Researcher: The target is the cell shape determination protein CcmA from Hyphomicrobiaceae, possibly just one domain of it, and the binder is a nanobody.

Target sequence: MREQAFYISADVRIGGSVITDNDVVVAGAVEGRITCRNLRIEPGAVITGDLIADEVDLAGIVRGNVFAHVLYLRSSCQVFGDIFHE

Starting design: DVQLVESGGGLVQPGGSLRLSCAYSGSLSGFTVMDWYRQAPGKERELVAGIIWSDSMPADSTNYADSVKGRFTISRDSAKNTVYLQMNSLKPEDTAVYYCNAQLVRRNSYYNYWGQGTQVTVSS

Structure prediction before any mutation:
Amino acid sequence: MREQAFYISADVRIGGSVITDNDVVVAGAVEGRITCRNLRIEPGAVITGDLIADEVDLAGIVRGNVFAHVLYLRSSCQVFGDIFHE
Amino acid sequence: DVQLVESGGGLVQPGGSLRLSCAYSGSLSGFTVMDWYRQAPGKERELVAGIIWSDSMPADSTNYADSVKGRFTISRDSAKNTVYLQMNSLKPEDTAVYYCNAQLVRRNSYYNYWGQGTQVTVSS
């Protein structure tokens, strides 16, 4: 069974941190830190802040550091910061 | 399970200093995010400072709220299982209950723990 993910749609902008024990999918914009289980950043999404998750699937823009055990970098992604992974 | 115990709060005059400690028990692995939050009466809880580390990182990653930059310093001592918040040049607006928070991002799991808080009062 698939677990539900917290979804931030393309028309949403969040100022502040996202902290959850769930998976997160971002299609919109976040100005702040995201800490969660598994994180997917869709094409067109823009994050300004750090990403901390078990797995990160990155297709959008991140201005900050990425902390992930497993990282999938898609051809559309841009990372302006350091990447820490296993 | 992880337990967090804050200490070091108290009453201090404006311009003074305090060092808060957050002692943690239990095993920490994966990426660890330790934050200090504060909450003044009638206000929302706000992030003050954070520190991120793992066994694979060469150095800790720190961040601060704009209101405390240059005055507060977050650090840790891994041998003592303790995270510190050094608070200098304290102002009355720093008066709040300070909370330690830990977020553990492990392979296939995530945990979030809060301490019970320690009171900081800045008054003449």

How does the nanobody sit?

Modeller: Every structure here, and every gain, loss or tie, is computed rather than measured. Numbering runs sequentially along each chain, with no antibody scheme.

The binder's Phe31 in CDR1, Ile52 and Met57 in CDR2, and framework Ser61 gather around target Phe67. In CDR1, Val33 rests on the target's own Ile52, and Asp35 forms a salt bridge with target Arg33. CDR3 stretches from target Asp54, Glu55 and His69 across to Ile19, Thr20 and Asp21.

Researcher: What does the swap D35Y do in CDR1?

Modeller: Predicted binding is greatly reduced. Binder Asp35 pairs with target Arg33, whereas with tyrosine the model finds no reliable placement. There are no new contacts to interpret, but lost charge and added bulk are both plausible causes.

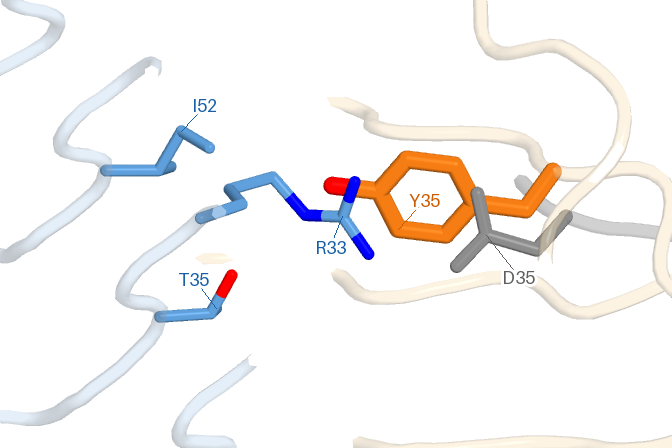
D35Y with target Arg33, Thr35 and Ile52; close-ups show the old side chain gray, the new one orange and target residues blue. Dashes in these pictures mark polar contacts in a single prediction; the description keeps to bonds found in a majority of the models.

Researcher: And Y110T, in CDR3?

Modeller: Predicted binding is essentially unchanged, so the baseline, the best design so far, stays. Tyrosine lies against target Thr20, Asp21, Thr35, Cys36 and Arg37. Threonine reaches only Asp21 and Cys36, but hydrogen bonds to the Cys36 backbone, which may offset the lost packing.

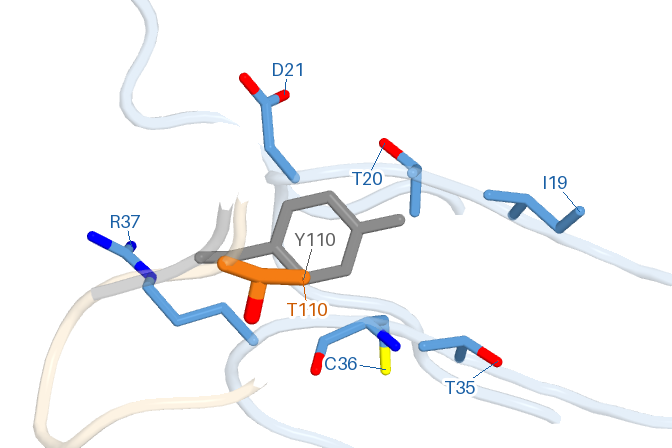
Y110T with target Ile19 to Asp21 and Thr35 to Arg37.

Researcher: What about S56H in CDR2?

Modeller: It is predicted to leave the complex about as stable as before, and is not kept. Serine grazes target His85, while histidine leans on Glu86, the last residue of the target sequence. This peripheral contact seems to add little.

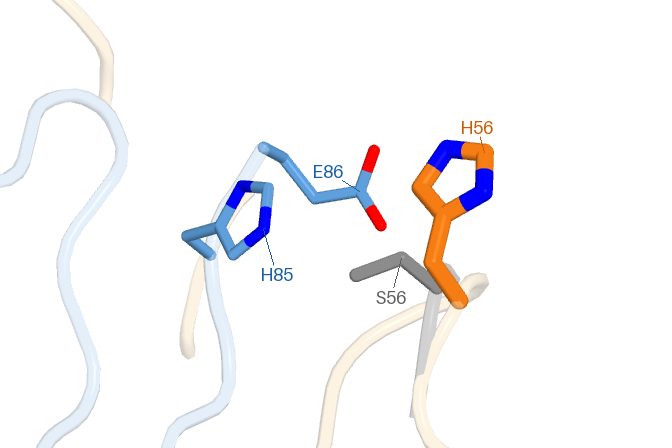
S56H with target His85 and Glu86.

Researcher: How does Y110H fare?

Modeller: It is predicted to stabilize the complex and becomes the baseline. Histidine gives up tyrosine's contact with target Arg37 but still packs against Thr20, Asp21, Thr35 and Cys36. It also hydrogen bonds to Asp21 and the Thr20 backbone. A compact ring with polar nitrogens apparently suits this loop, supplying packing and hydrogen bonds together.

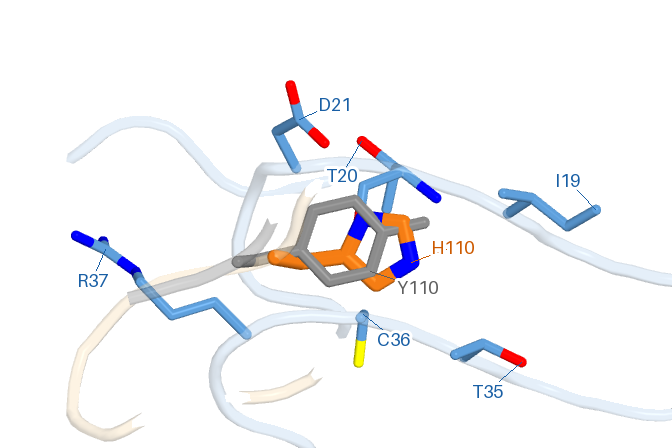
Y110H with target Ile19 to Asp21 and Thr35 to Arg37.

Researcher: What happens with V105F, also in CDR3?

Modeller: Predicted binding is sharply reduced. Valine nestles against target Ile52, Ala53 and Asp54. Phenylalanine leaves Asp54, reaches Thr35 and Cys36, and makes a backbone hydrogen bond to His69. Meanwhile binder Phe31 loses target Ile52, Gln103 loses Ile19, and His110 loses its bond to Thr20. The ring probably displaces its neighbours.

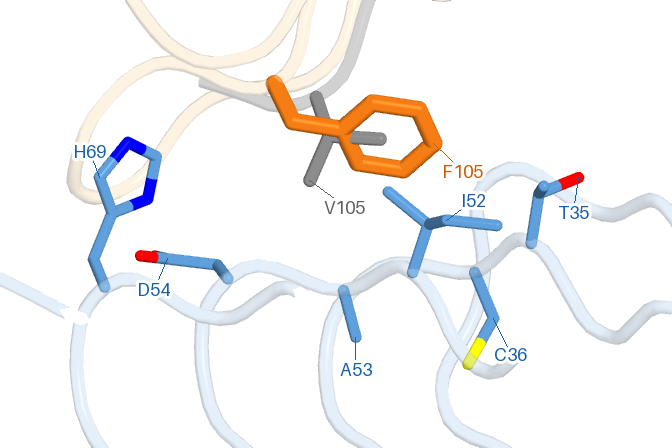
V105F with target Thr35, Cys36, Ile52 to Asp54 and His69.

Researcher: And if the step is H110R?

Modeller: That is predicted to destabilize the complex severely. Arginine keeps the bond to the target's Thr20 backbone and forms a salt bridge with Asp21, but of histidine's packing partners only Cys36 remains. Binder Gln103 also loses its contact with Ile19 and a hydrogen bond to Thr35. Since little threonine is tolerated here, the trouble may be fitting in a long, charged chain.

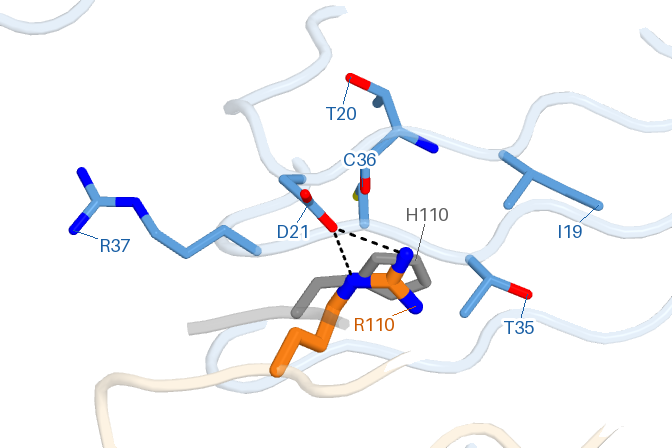
H110R with target Ile19 to Asp21 and Thr35 to Arg37.

Researcher: What does V33Q do in CDR1?

Modeller: Predicted binding is much reduced. Valine packs on target Ile52, whereas glutamine turns to target Arg33 and Thr35 and hydrogen bonds to both. Binder Phe31 comes off Ile52 too. The new polar bonds seem a poor exchange for covering that hydrophobic side chain.

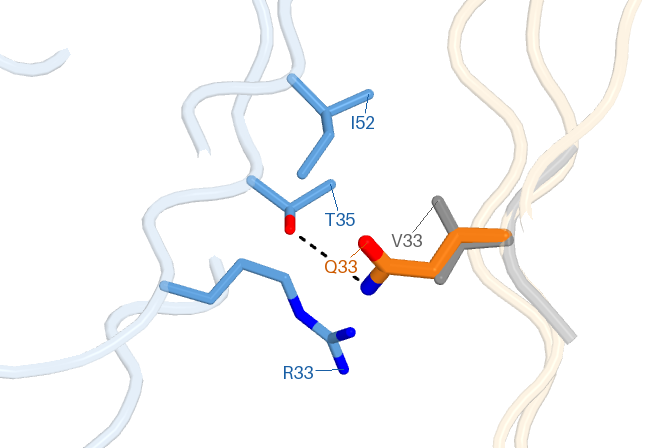
V33Q with target Arg33, Thr35 and Ile52.

Researcher: How about Q103W in CDR3?

Modeller: The prediction is a strongly destabilized complex. Glutamine touches target Ile19 and Thr35 and hydrogen bonds to the latter. Tryptophan loses that bond and spreads onto Thr20 and Asp21, while binder His110 loses both its packing and its hydrogen bond at Thr20. The large ring seems to compete for a surface the histidine already uses.

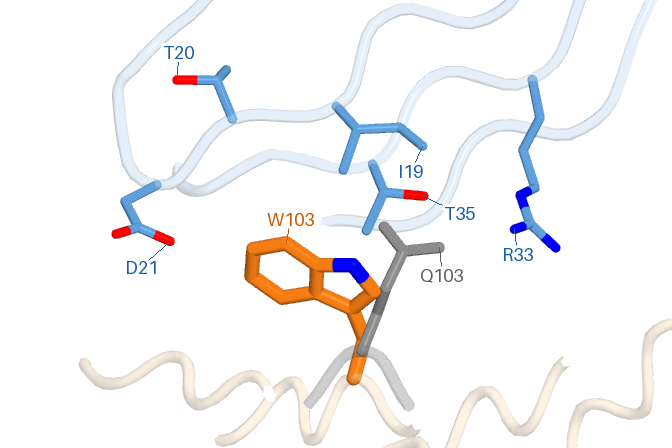
Q103W with target Ile19 to Asp21, Arg33 and Thr35.

Researcher: What comes of R106H, in the same loop?

Modeller: Predicted binding stays about level, and the baseline stands. Arginine and histidine both only brush target Asp54 and His69. Binder Gln103 loses its hydrogen bond to Thr35, with no evident cost.

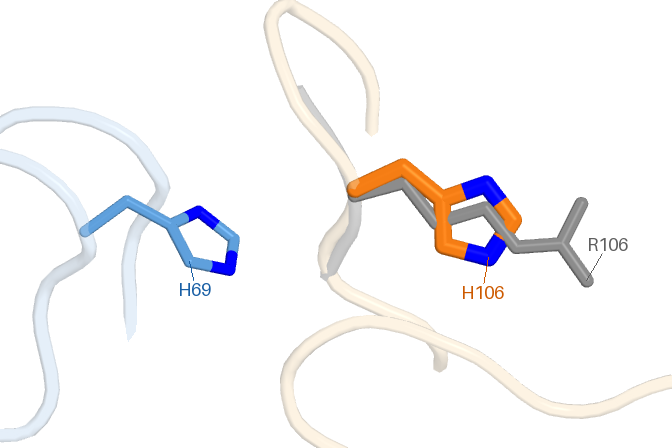
R106H with target His69.

Researcher: And V105Y?

Modeller: It is predicted to destabilize the complex by a wide margin. Tyrosine keeps valine's contact with target Ile52 and adds Thr35, but leaves Ala53 and Asp54. Binder Gln103 loses Ile19 and its bond to Thr35, and His110 loses its bond to Thr20. Both aromatic swaps disturb the same neighbours, suggesting room for only a small side chain.

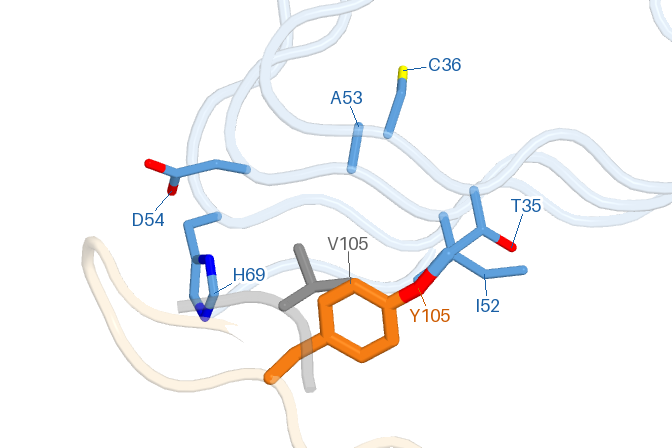
V105Y with target Thr35, Cys36, Ile52 to Asp54 and His69.

Researcher: What is the effect of R107G in CDR3?

Modeller: Predicted binding is reduced. Arginine lies against target Asp54 and His69 and forms salt bridges with Asp54 and Glu55. Glycine makes no lasting contact, and binder Phe31 slips off target Ile52. Leaving the acidic pair without its positive partner is the likely cost, and glycine may also loosen the loop.

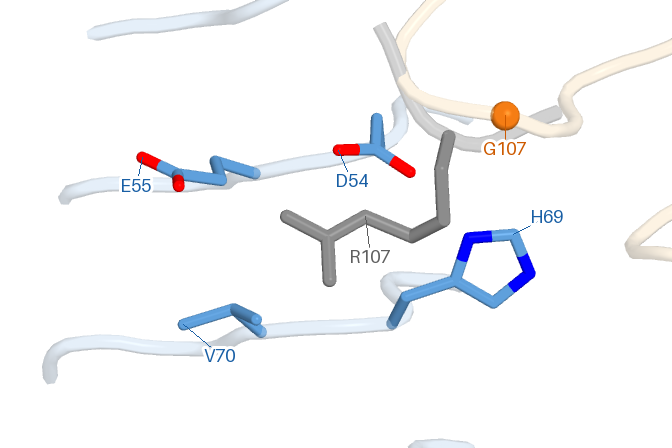
R107G with target Asp54, Glu55, His69 and Val70.

Researcher: Where does G30S, in CDR1, leave things?

Modeller: The complex is predicted to be destabilized. Glycine and serine alike hardly reach target His69, so their own contacts don't explain it. The adjacent binder Phe31 does lose target Ile52, and glycine may permit a backbone shape that positions that ring.

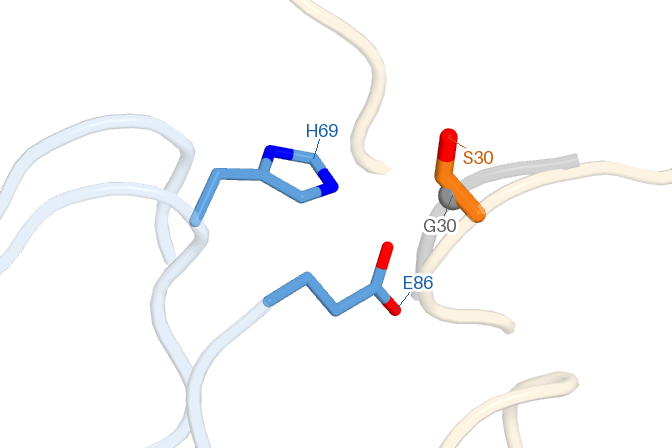
G30S with target His69 and Glu86.

Researcher: And G30D at the same position?

Modeller: This swap also reduces predicted binding. Unlike glycine, aspartate packs on target His69 and Glu86, bringing two negative charges close together. Binder Phe31 gains Glu86 but again loses Ile52. Repulsion may contribute, but neutral serine suffers too, so losing glycine is the likelier common cause.

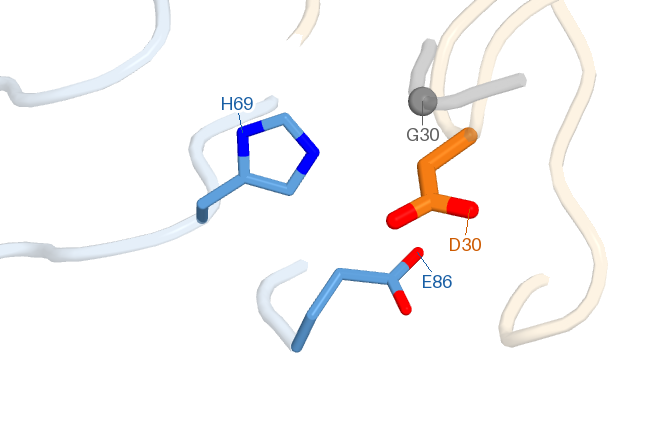
G30D with target His69 and Glu86.

Researcher: What about R106T in CDR3?

Modeller: Predicted binding is improved, and this swap joins Y110H in the baseline. Threonine, like arginine, only skims target Asp54 and His69, and binder Gln103 loses its bond to Thr35, as it does with histidine here. The contacts don't account for the gain. A short, branched side chain might favor a useful loop shape, but that is conjecture.

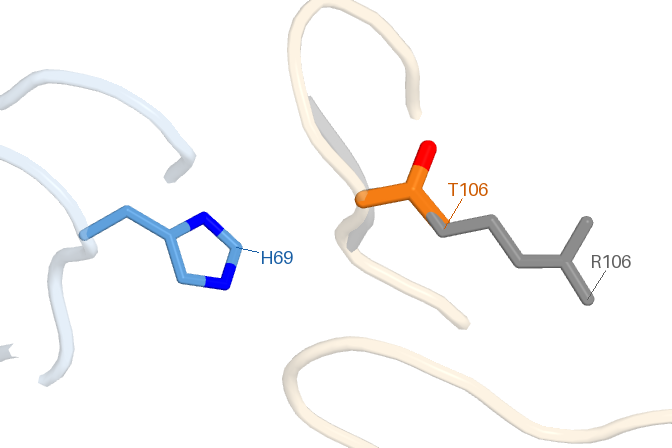
R106T with target His69.

Researcher: How does I52R do in the binder's CDR2?

Modeller: A large destabilization of the complex is predicted. Isoleucine packs on target Ile52 and Phe67. Arginine keeps both and gains a salt bridge with Asp50, but sits close to the positive target Arg33, and binder Phe31 loses target Ile52. Repulsion and a charge in a hydrophobic patch probably outweigh the new bridge.

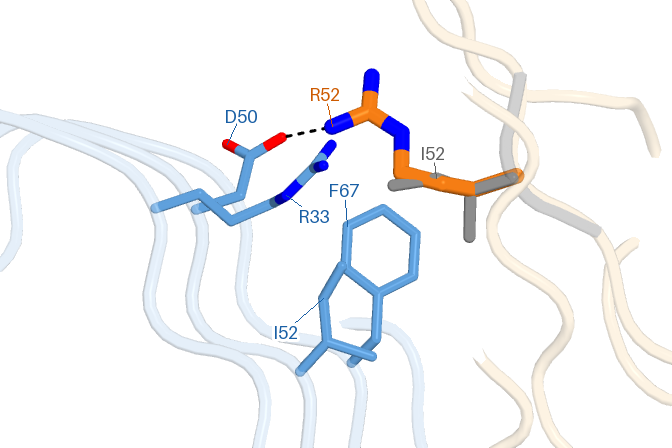
I52R with target Arg33, Asp50, Ile52 and Phe67.

Researcher: And D35T in CDR1?

Modeller: Predicted binding is heavily reduced. Aspartate's salt bridge with target Arg33 becomes a hydrogen bond from threonine, and binder Tyr37 adds another to the same arginine. Neutral partners apparently cannot replace the charge. With both a small and a bulky substitute faring badly, the negative charge looks more important than size.

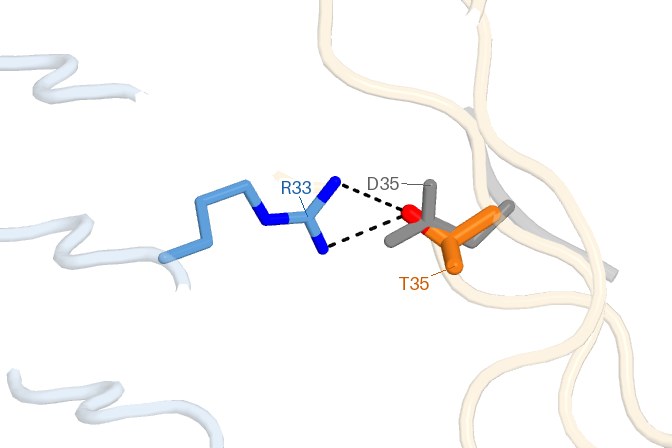
D35T with target Arg33.

Researcher: Which design is the best overall?

Modeller: The one carrying Y110H and R106T. Its predicted binding is greatly improved over the start, and its interface is modelled with confidence.

Final design: DVQLVESGGGLVQPGGSLRLSCAYSGSLSGFTVMDWYRQAPGKERELVAGIIWSDSMPADSTNYADSVKGRFTISRDSAKNTVYLQMNSLKPEDTAVYYCNAQLVTRNSHYNYWGQGTQVTVSS

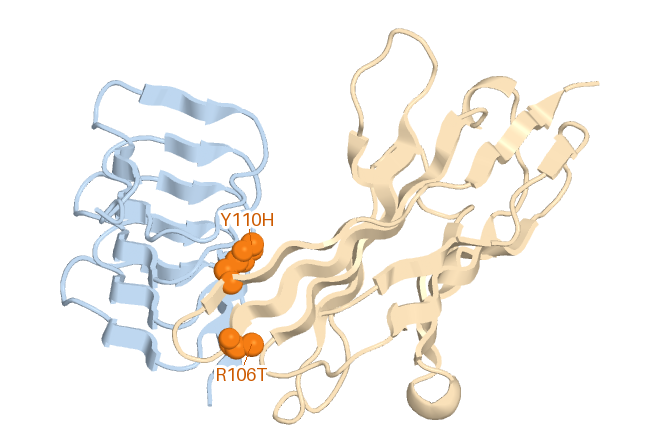
The whole final complex, with the target pale blue, the binder pale orange and side chains that differ from the start as orange spheres.

Researcher: So what does this target want from a binder?

Modeller: The predictions favor hydrophobic cover over the target's Ile52 and Phe67, provided by binder Phe31, Val33, Ile52, Met57 and Val105, though Phe31 and Met57 are never varied themselves. Around that patch they favor matched charges: an acid at binder position 35 for target Arg33, and arginine at 107 for target Asp54 and Glu55. At 110 they prefer histidine, which both packs on and hydrogen bonds to the target's Thr20 and Asp21 loop. Among the side chains tried, glycine does best at binder position 30, glutamine at 103 and threonine at 106.

They argue against large rings at binder positions 103 and 105, glutamine at 33, arginine at 52 or 110, and neutral replacements for Asp35 or Arg107. An extra hydrogen bond or salt bridge tends not to pay when it disturbs the packing around it.